A nanobody against Caenorhabditis elegans profilin-1

The surface that this nanobody covered on profilin-1, an actin-binding protein of Caenorhabditis elegans, was formed by a helix near each end of the chain and the loops beside them. It offered small nonpolar side chains, exposed backbone and a few polar groups. All structures and binding effects described here were predicted by computation, and none was measured in a laboratory.

Target sequence: MSGWNAYIDTMTAAAPSIKRCAIVGAADGSVWARTEADNVFKASEEELKTFVALFNDVTQVPAKGADIEGVHYVVPRTEESLIFGKKENTGFFAVKTKSAVLIAVYEGPNEVAAQVRKAVESMQTYLNNAGY

Starting nanobody: QVQLQESGGGLVQPGGSLRLSCAASGFTFSTYDMYWVRQAPEKGLEWVSTISYTGSNTYYKDSVKGRFTVSRDNAKNTLYLQMNSLKPEDAAQYYCAKDYDILTGYFGEFDYRGQGTQVTVSS

Predicted starting complex, target first:
């Protein structure tokens, strides 16, 4: 859907150290939009279904870690609607809205990670306010 | 204490060029993505350009693509905006920012921006 692609463009412009990102359905992990072309977000349907289910109980995620694009991340902390994963100089932020999960994979230092988190949370708030 | 100071604005004819500078201090400039935004009289803030902390990724508002170039020199803690082929609609107060929310059009919680520099394009 071309409308959802605009939200991908906005997130990458807001946090230019995002390498790949996607918006997926919170119930089943179906891809609504993702980065394409040279920066294709490559996660299988099965992996995304498993990933979005982590939001059913985020308190158990730090013990297990999380997998995205076939990469395993340590999850040092979670919040009710946010999962932060880390591997070396890369990481991800994922946030849940009423209907969707936003996933952003980034590379950079902690200061960049904080800017990525702000961008993803701003989009989360925007989508929730719009009913999604 | 985060400080950002813009310079390089001025009066230019349509089709002319200006190069804006933003001197940064009070934070580790080389670890932050940076933004250029502008504000015309009695209008809201408008995002212009974004550059990643290394300078490797740049993004532009559609209306300035091909005319404006954002860059940075991390050794000098300085952000730049080269503006070519200037149009009357580019006239505005230009700000660099460390914290700007593209979705809401507002500066971040701590409003990390400078005083701005005025760009005027005379007809």
């Amino acid at each position: 859907m071309s409308g959802w692609n605009a939200y991908i463009d906005t997130m990458t412009a807001a946090a230019p150290s995002i390498k790949r990102c996607a918006i997926v359905g919170a119930a089943d992990g179906s891809v609504w939009a993702r980065t394409e072309a040279d920066n294709v977000f490559k996660a299988s349907e099965e992996e995304l279904k498993t990933f979005v289910a982590l939001f059913n109980d985020v308190t158990q995620v730090p013990a297990k870690g999380a997998d995205i694009e076939g990469v395993h991340y340590v999850v040092p902390r979670t919040e009710e609607s946010l999962i932060f994963g880390k591997k070396e100089n890369t990481g991800f932020f994922a946030v849940k809205t009423k209907s969707a999960v936003l996933i952003a994979v980034y590379e950079g230092p902690n200061e960049v990670a904080a800017q990525v988190r702000k961008a993803v949370e701003s989009m989360q708030t925007y989508l929730n306010n719009a009913g999604y | 204490q985060v400080q950002l100071q813009e310079s390089g604005g001025g009066l230019v004819q349509p089709g002319g060029s200006l190069r804006l500078s933003c001197a940064a201090s009070g934070f580790t400039f080389s670890t932050y993505d940076m933004y250029w935004v502008r504000q015309a009289p009695e209008k809201g803030l408008e995002w212009v350009s974004t550059i990643s902390y290394t300078g490797s990724n740049t993004y532009y508002k559609d209306s300035v693509k091909g005319r404006f170039t954002v860059s940075r020199d991390n050794a000098k803690n300085t952000l730049y905006l080269q503006m070519n082929s200037l149009k009357p609609e580019d006239a505005a107060q230009y700000y660099c920012a460390k914290d700007y929310d593209i979705l809401t059009g507002y500066f971040g919680e701590f409003d990390y921006r400078g005083q701005g520099t005025q760009v005027t394009v005379s007809s």

Residues are numbered sequentially along each chain, without an antibody numbering scheme. At the start, the binder's CDR1 and CDR2 loops lay around target Pro16 and Pro109, while CDR3 reached both helices. Each variant was built from the working design, the best so far, and compared with it.

The first variant, T28S+Y106S, changed a CDR1 and a CDR3 residue, neither in steady contact with the target. It scored above the start and became the working design. Neither serine engaged the target, and binder Asp33 stopped resting against target Gln115, so the contacts did not explain the gain.

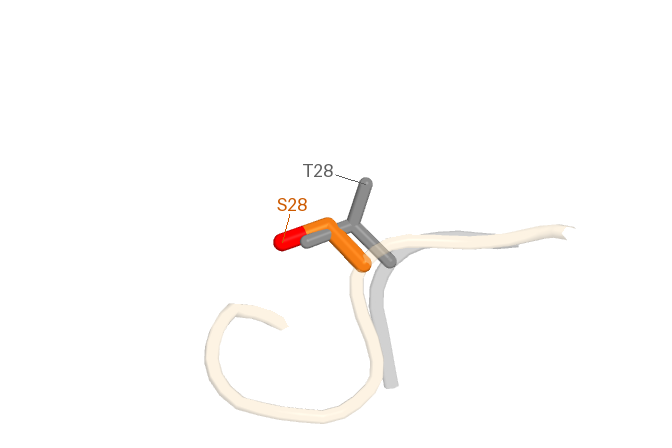
T28S is shown with the old side chain gray and the new one orange; target residues, blue in close-ups, are too distant to appear here. The close-ups each come from a single predicted structure, whose polar contacts are dashed; the text goes by what most predictions agree on, which may be fewer bonds.

S28T+T54S+E109W altered one residue in each CDR, all without a lasting target contact. The variant scored far below the working design. Binder Trp109 only grazed target Lys118, while binder Asp33 and Asp99 settled against target Gln115 and Lys118, respectively. Trading a negative charge for a bulky ring near a lysine may have been costly, but that swap was not tested alone.

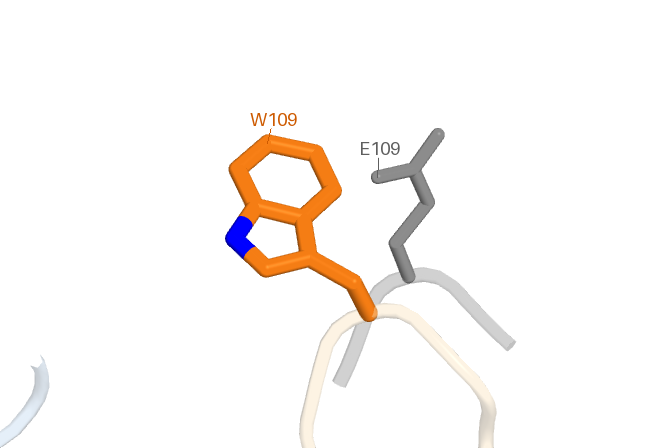
E109W is shown, with no target residue near enough to draw.

In S28T+T54S+G105D, the replaced residues again had no steady partners on the target. This variant probably scored below the working design and was set aside. No new contacts appeared to account for a difference.

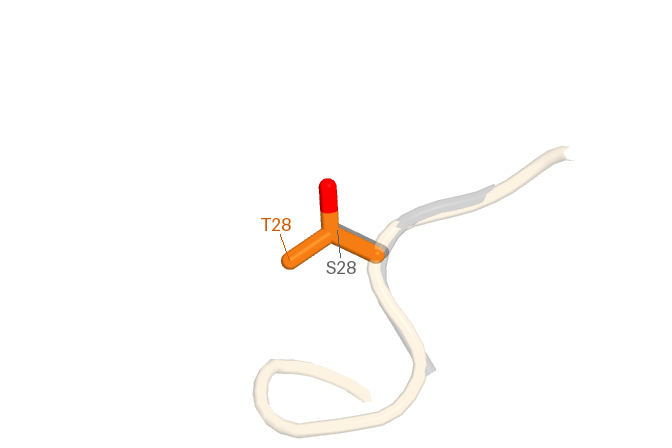
S28T is shown, with no target residue within drawing range.

S28T+T54S+D101Q joined the same two peripheral swaps to a change at CDR3 Asp101, which hydrogen-bonded to target Ser122. The result scored far below the working design. Gln101 lost that bond and merely brushed target Lys118. Binder Tyr100 gained contacts with target Ala14, Lys118 and Ala119, but each CDR lost a contact elsewhere. The longer side chain may have shifted how the loop sat, although the companion swaps could have contributed.

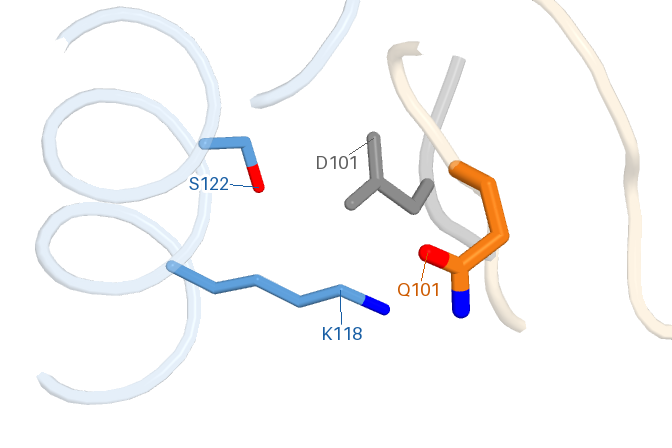
D101Q is shown with target Lys118 and Ser122.

Next came S28T+T54S+S106P, at binder positions that made no regular contact with the target. It scored far below the working design. The nanobody could not be placed reliably on the target, so no new contacts could be read. Proline restricts the backbone and may have distorted CDR3.

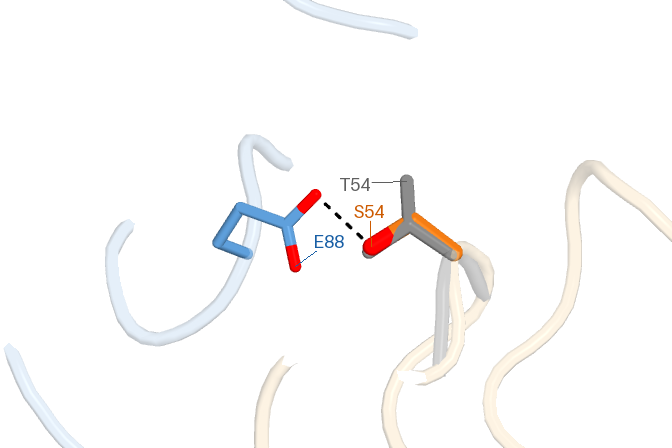
T54S is shown near target Glu88, with the earlier binder laid onto the new pose.

S28T+D99W+G108A+Y112S replaced CDR3 Asp99, which formed a salt bridge with target Lys118, and three residues with no steady contact. Scoring far above its parent, it became the working design with all four swaps. Trp99 lay against target Gln115, Lys118 and Ala119, while the other new residues stayed out of contact. A broad indole ring can cover alanine and the carbon stems of glutamine and lysine, which plausibly outweighed an exposed salt bridge, though no variant isolated this swap.

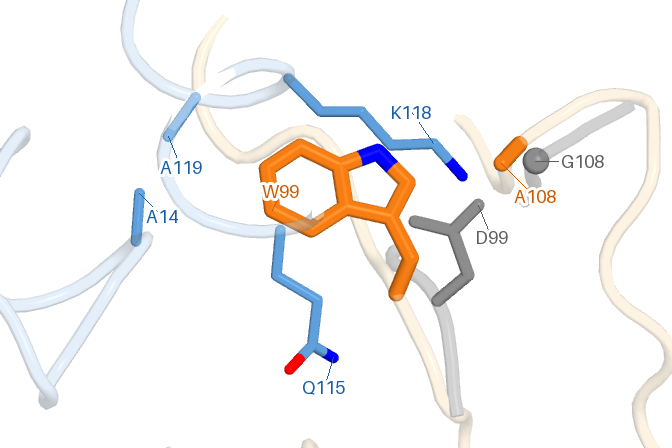
D99W and G108A are shown with target Ala14, Gln115, Lys118 and Ala119.

Y100H+A108G changed two CDR3 residues that had no consistent hold on the target. The pair scored far below the working design. Neither new residue made contact, but binder Trp99 lost target Ala119, and binder Asp33 took over from Tyr32 in resting against target Gln115. Tyr100 may have supported the shape of the loop, although the two swaps were not separated.

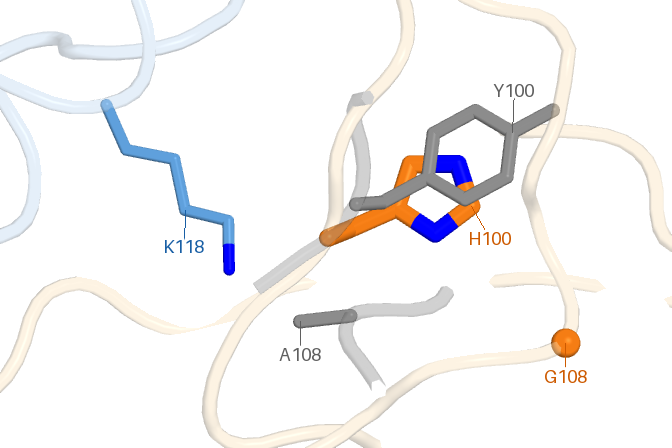
Y100H and A108G are shown with target Lys118.

In D101L+I102L+A108G, binder Asp101 had bonded to target Ser122, Ile102 had touched target Ala13 and Ala14, and binder Ala108 had no partner. The variant scored far below the working design. Neither leucine held a steady contact, and binder Trp99 exchanged target Ala119 for Ala114. A leucine side chain cannot hydrogen-bond, so losing the link to Ser122 was a likely contributor.

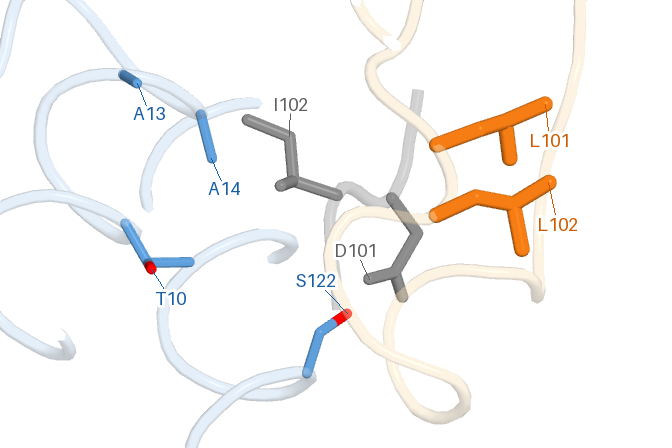
I102L and D101L are shown with target Thr10, Ala13, Ala14 and Ser122.

Y53W enlarged a CDR2 ring that rested on target Gly108, Pro109 and Val112. It scored slightly above the working design and was carried forward. Trp53 touched the same residues, perhaps covering this nonpolar patch a little more fully.

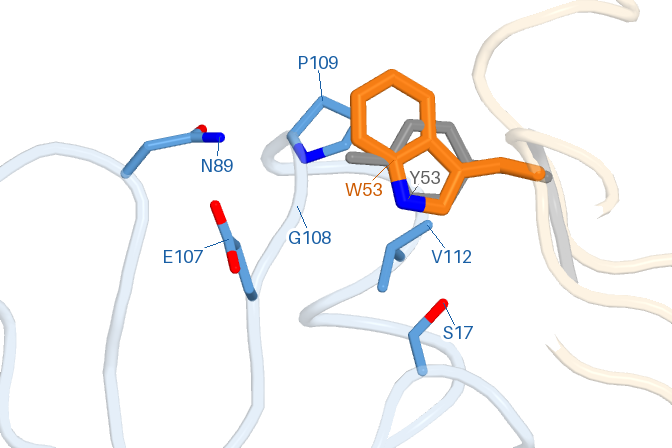
Y53W is shown with target Gly108, Pro109, Val112 and their neighbors.

W53Y+S106K+A108G returned the ring on that patch to tyrosine and changed two CDR3 residues lacking target contacts. It scored about level with the working design, which was retained. Tyr53 covered the same residues, and binder Lys106 and Gly108 found no partners. Any advantage of tryptophan was apparently small or offset by the other swaps.

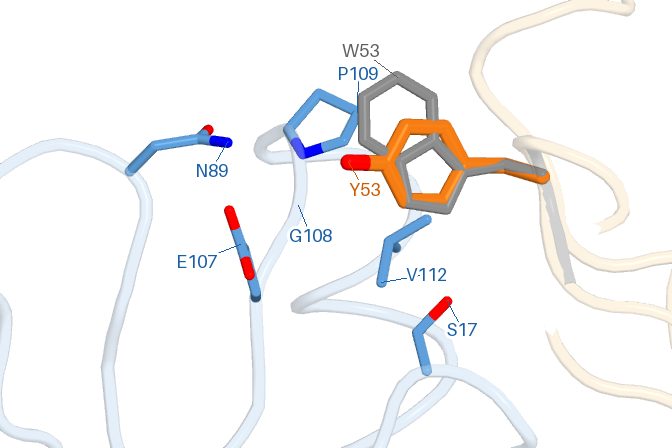
W53Y is shown with target residues including Gly108, Pro109 and Val112.

I102L reshaped the CDR3 side chain lying against target Ala13 and Ala14. The variant scored about the same as the working design and was not adopted. Leucine kept both contacts, suggesting that either isomer suited the site and that this swap alone had not caused the earlier drop.

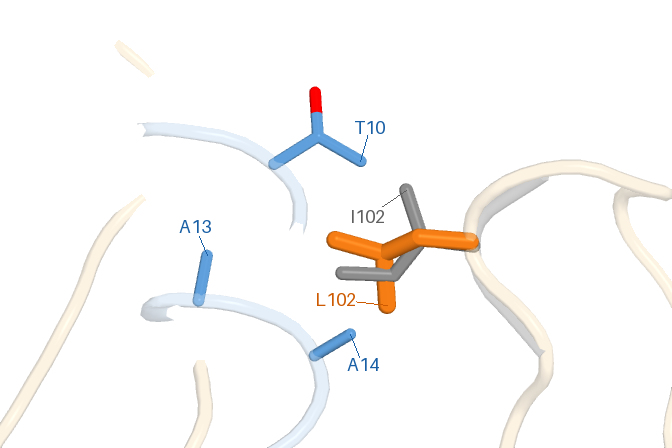
I102L is shown with target Thr10, Ala13 and Ala14.

L103F+A108G changed CDR3 Leu103, which sat among target Thr10, Ser122, Met123 and Tyr126, along with the noncontacting binder Ala108. The pair scored slightly above the working design, and both swaps were kept. Phe103 held those contacts and also reached target Met11, while binder Asp33 gained a hydrogen bond to the backbone of target Ser17. The ring may have filled the space between the helices better, though its effect was not isolated.

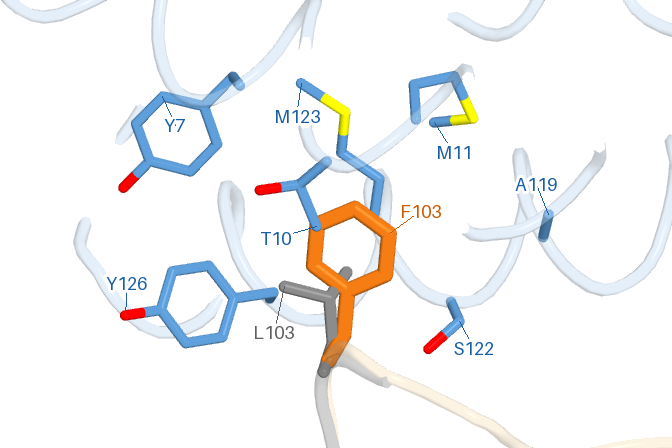
L103F is shown with target residues including Thr10, Met11, Met123 and Tyr126.

W53Y+D101N altered the binder's ring over target Gly108, Pro109 and Val112 and its aspartate bonded to target Ser122. It scored roughly even with the working design, which stayed in place. Tyr53 kept the ring's contacts and Asn101 kept the bond, suggesting that a short polar side chain mattered more at position 101 than a charge.

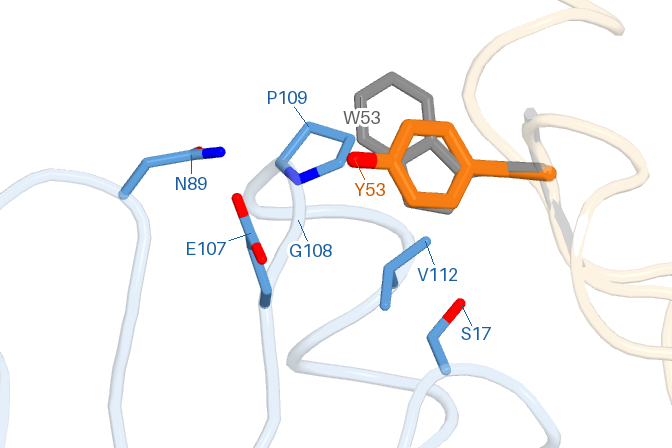
W53Y is shown beside target Ser17, Asn89, Glu107, Gly108, Pro109 and Val112.

D33S shortened a CDR1 residue that touched target Pro16, hydrogen-bonded to both the side chain and backbone of target Ser17, and bonded through its own backbone to target Gln115. It scored below the working design. Ser33 kept all but the bond to the Ser17 backbone. Binder Tyr32 lost target Gln115 and binder Phe103 lost target Met11, although binder Glu109 gained a salt bridge to target Lys118. Serine was probably too short to hold the target loop in the same way.

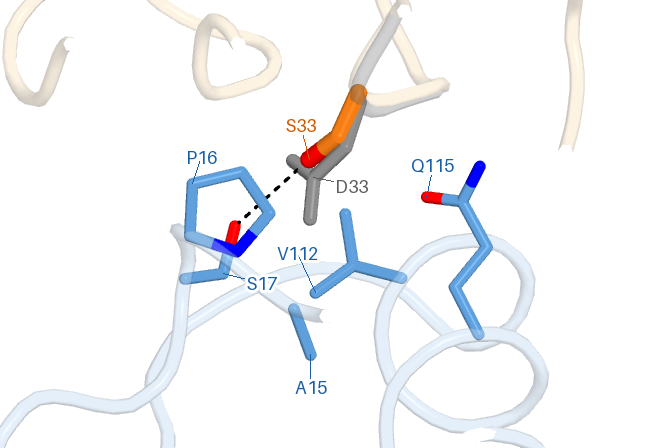
D33S is shown with target Ala15, Pro16, Ser17, Val112 and Gln115.

W53Y+Y100L+F103L replaced three binder aromatics: Trp53 on the patch around target Pro109, Phe103 between the helices, and Tyr100, which had no steady contact. The combination scored far below the working design. Leu103 did not reach target Met11, and binder Asp33 lost its bond to the target Ser17 backbone, though Asp33 and binder Thr50 gained packing contacts. As in the Y100H variant, binder Trp99 lost target Ala119 and binder Tyr32 lost target Gln115. Since the other two swaps only undid changes associated with slight gains, the loss of Tyr100 was the likeliest cause.

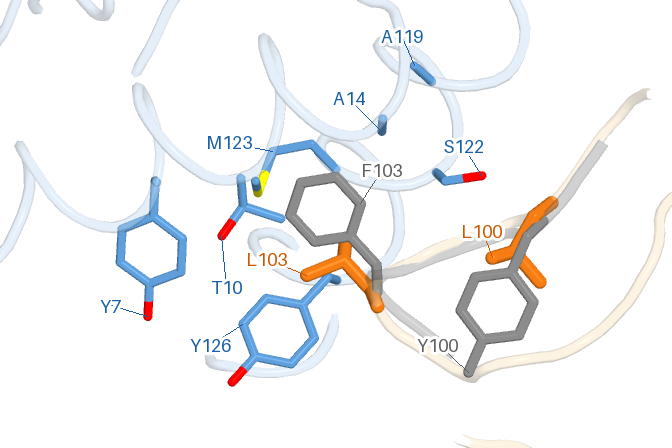
F103L and Y100L are shown with target residues including Thr10, Ala14, Ala119 and Met123.

The best design overall was the one produced by L103F+A108G. It differed from the start by Y53W+D99W+L103F+Y106S+Y112S, scored far above it, and had a confidently predicted interface.

Final nanobody: QVQLQESGGGLVQPGGSLRLSCAASGFTFSTYDMYWVRQAPEKGLEWVSTISWTGSNTYYKDSVKGRFTVSRDNAKNTLYLQMNSLKPEDAAQYYCAKWYDIFTGSFGEFDSRGQGTQVTVSS

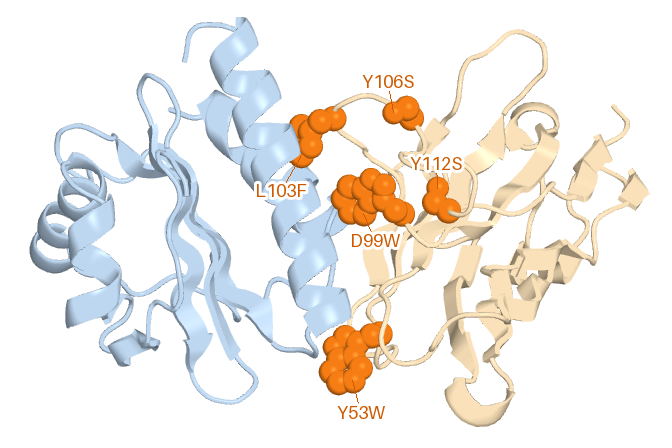
The final complex is shown with the target pale blue, the binder pale orange, and side chains that differ from the start as orange spheres.

On this target, the predictions favored broad nonpolar side chains combined with short hydrogen-bonding ones. In the binder, that meant tryptophan at 99 against target Gln115, Lys118 and Ala119, phenylalanine or leucine at 103 between the helices, and isoleucine or leucine at 102 over target Ala13 and Ala14. Position 53 suited an aromatic ring over target Pro109, with a slight preference for tryptophan. The favored polar anchors were aspartate at 33 for target Ser17 and aspartate or asparagine at 101 for target Ser122. Binder Tyr35, Thr50 and Asn57 also bonded to the target backbone but were never varied.

The predictions disfavored serine at binder position 33 and, on the evidence of combined swaps only, glutamine or leucine at 101, proline at 106 and tryptophan at 109. They also favored keeping binder Tyr100, which seemed to support the interface without steadily touching the target.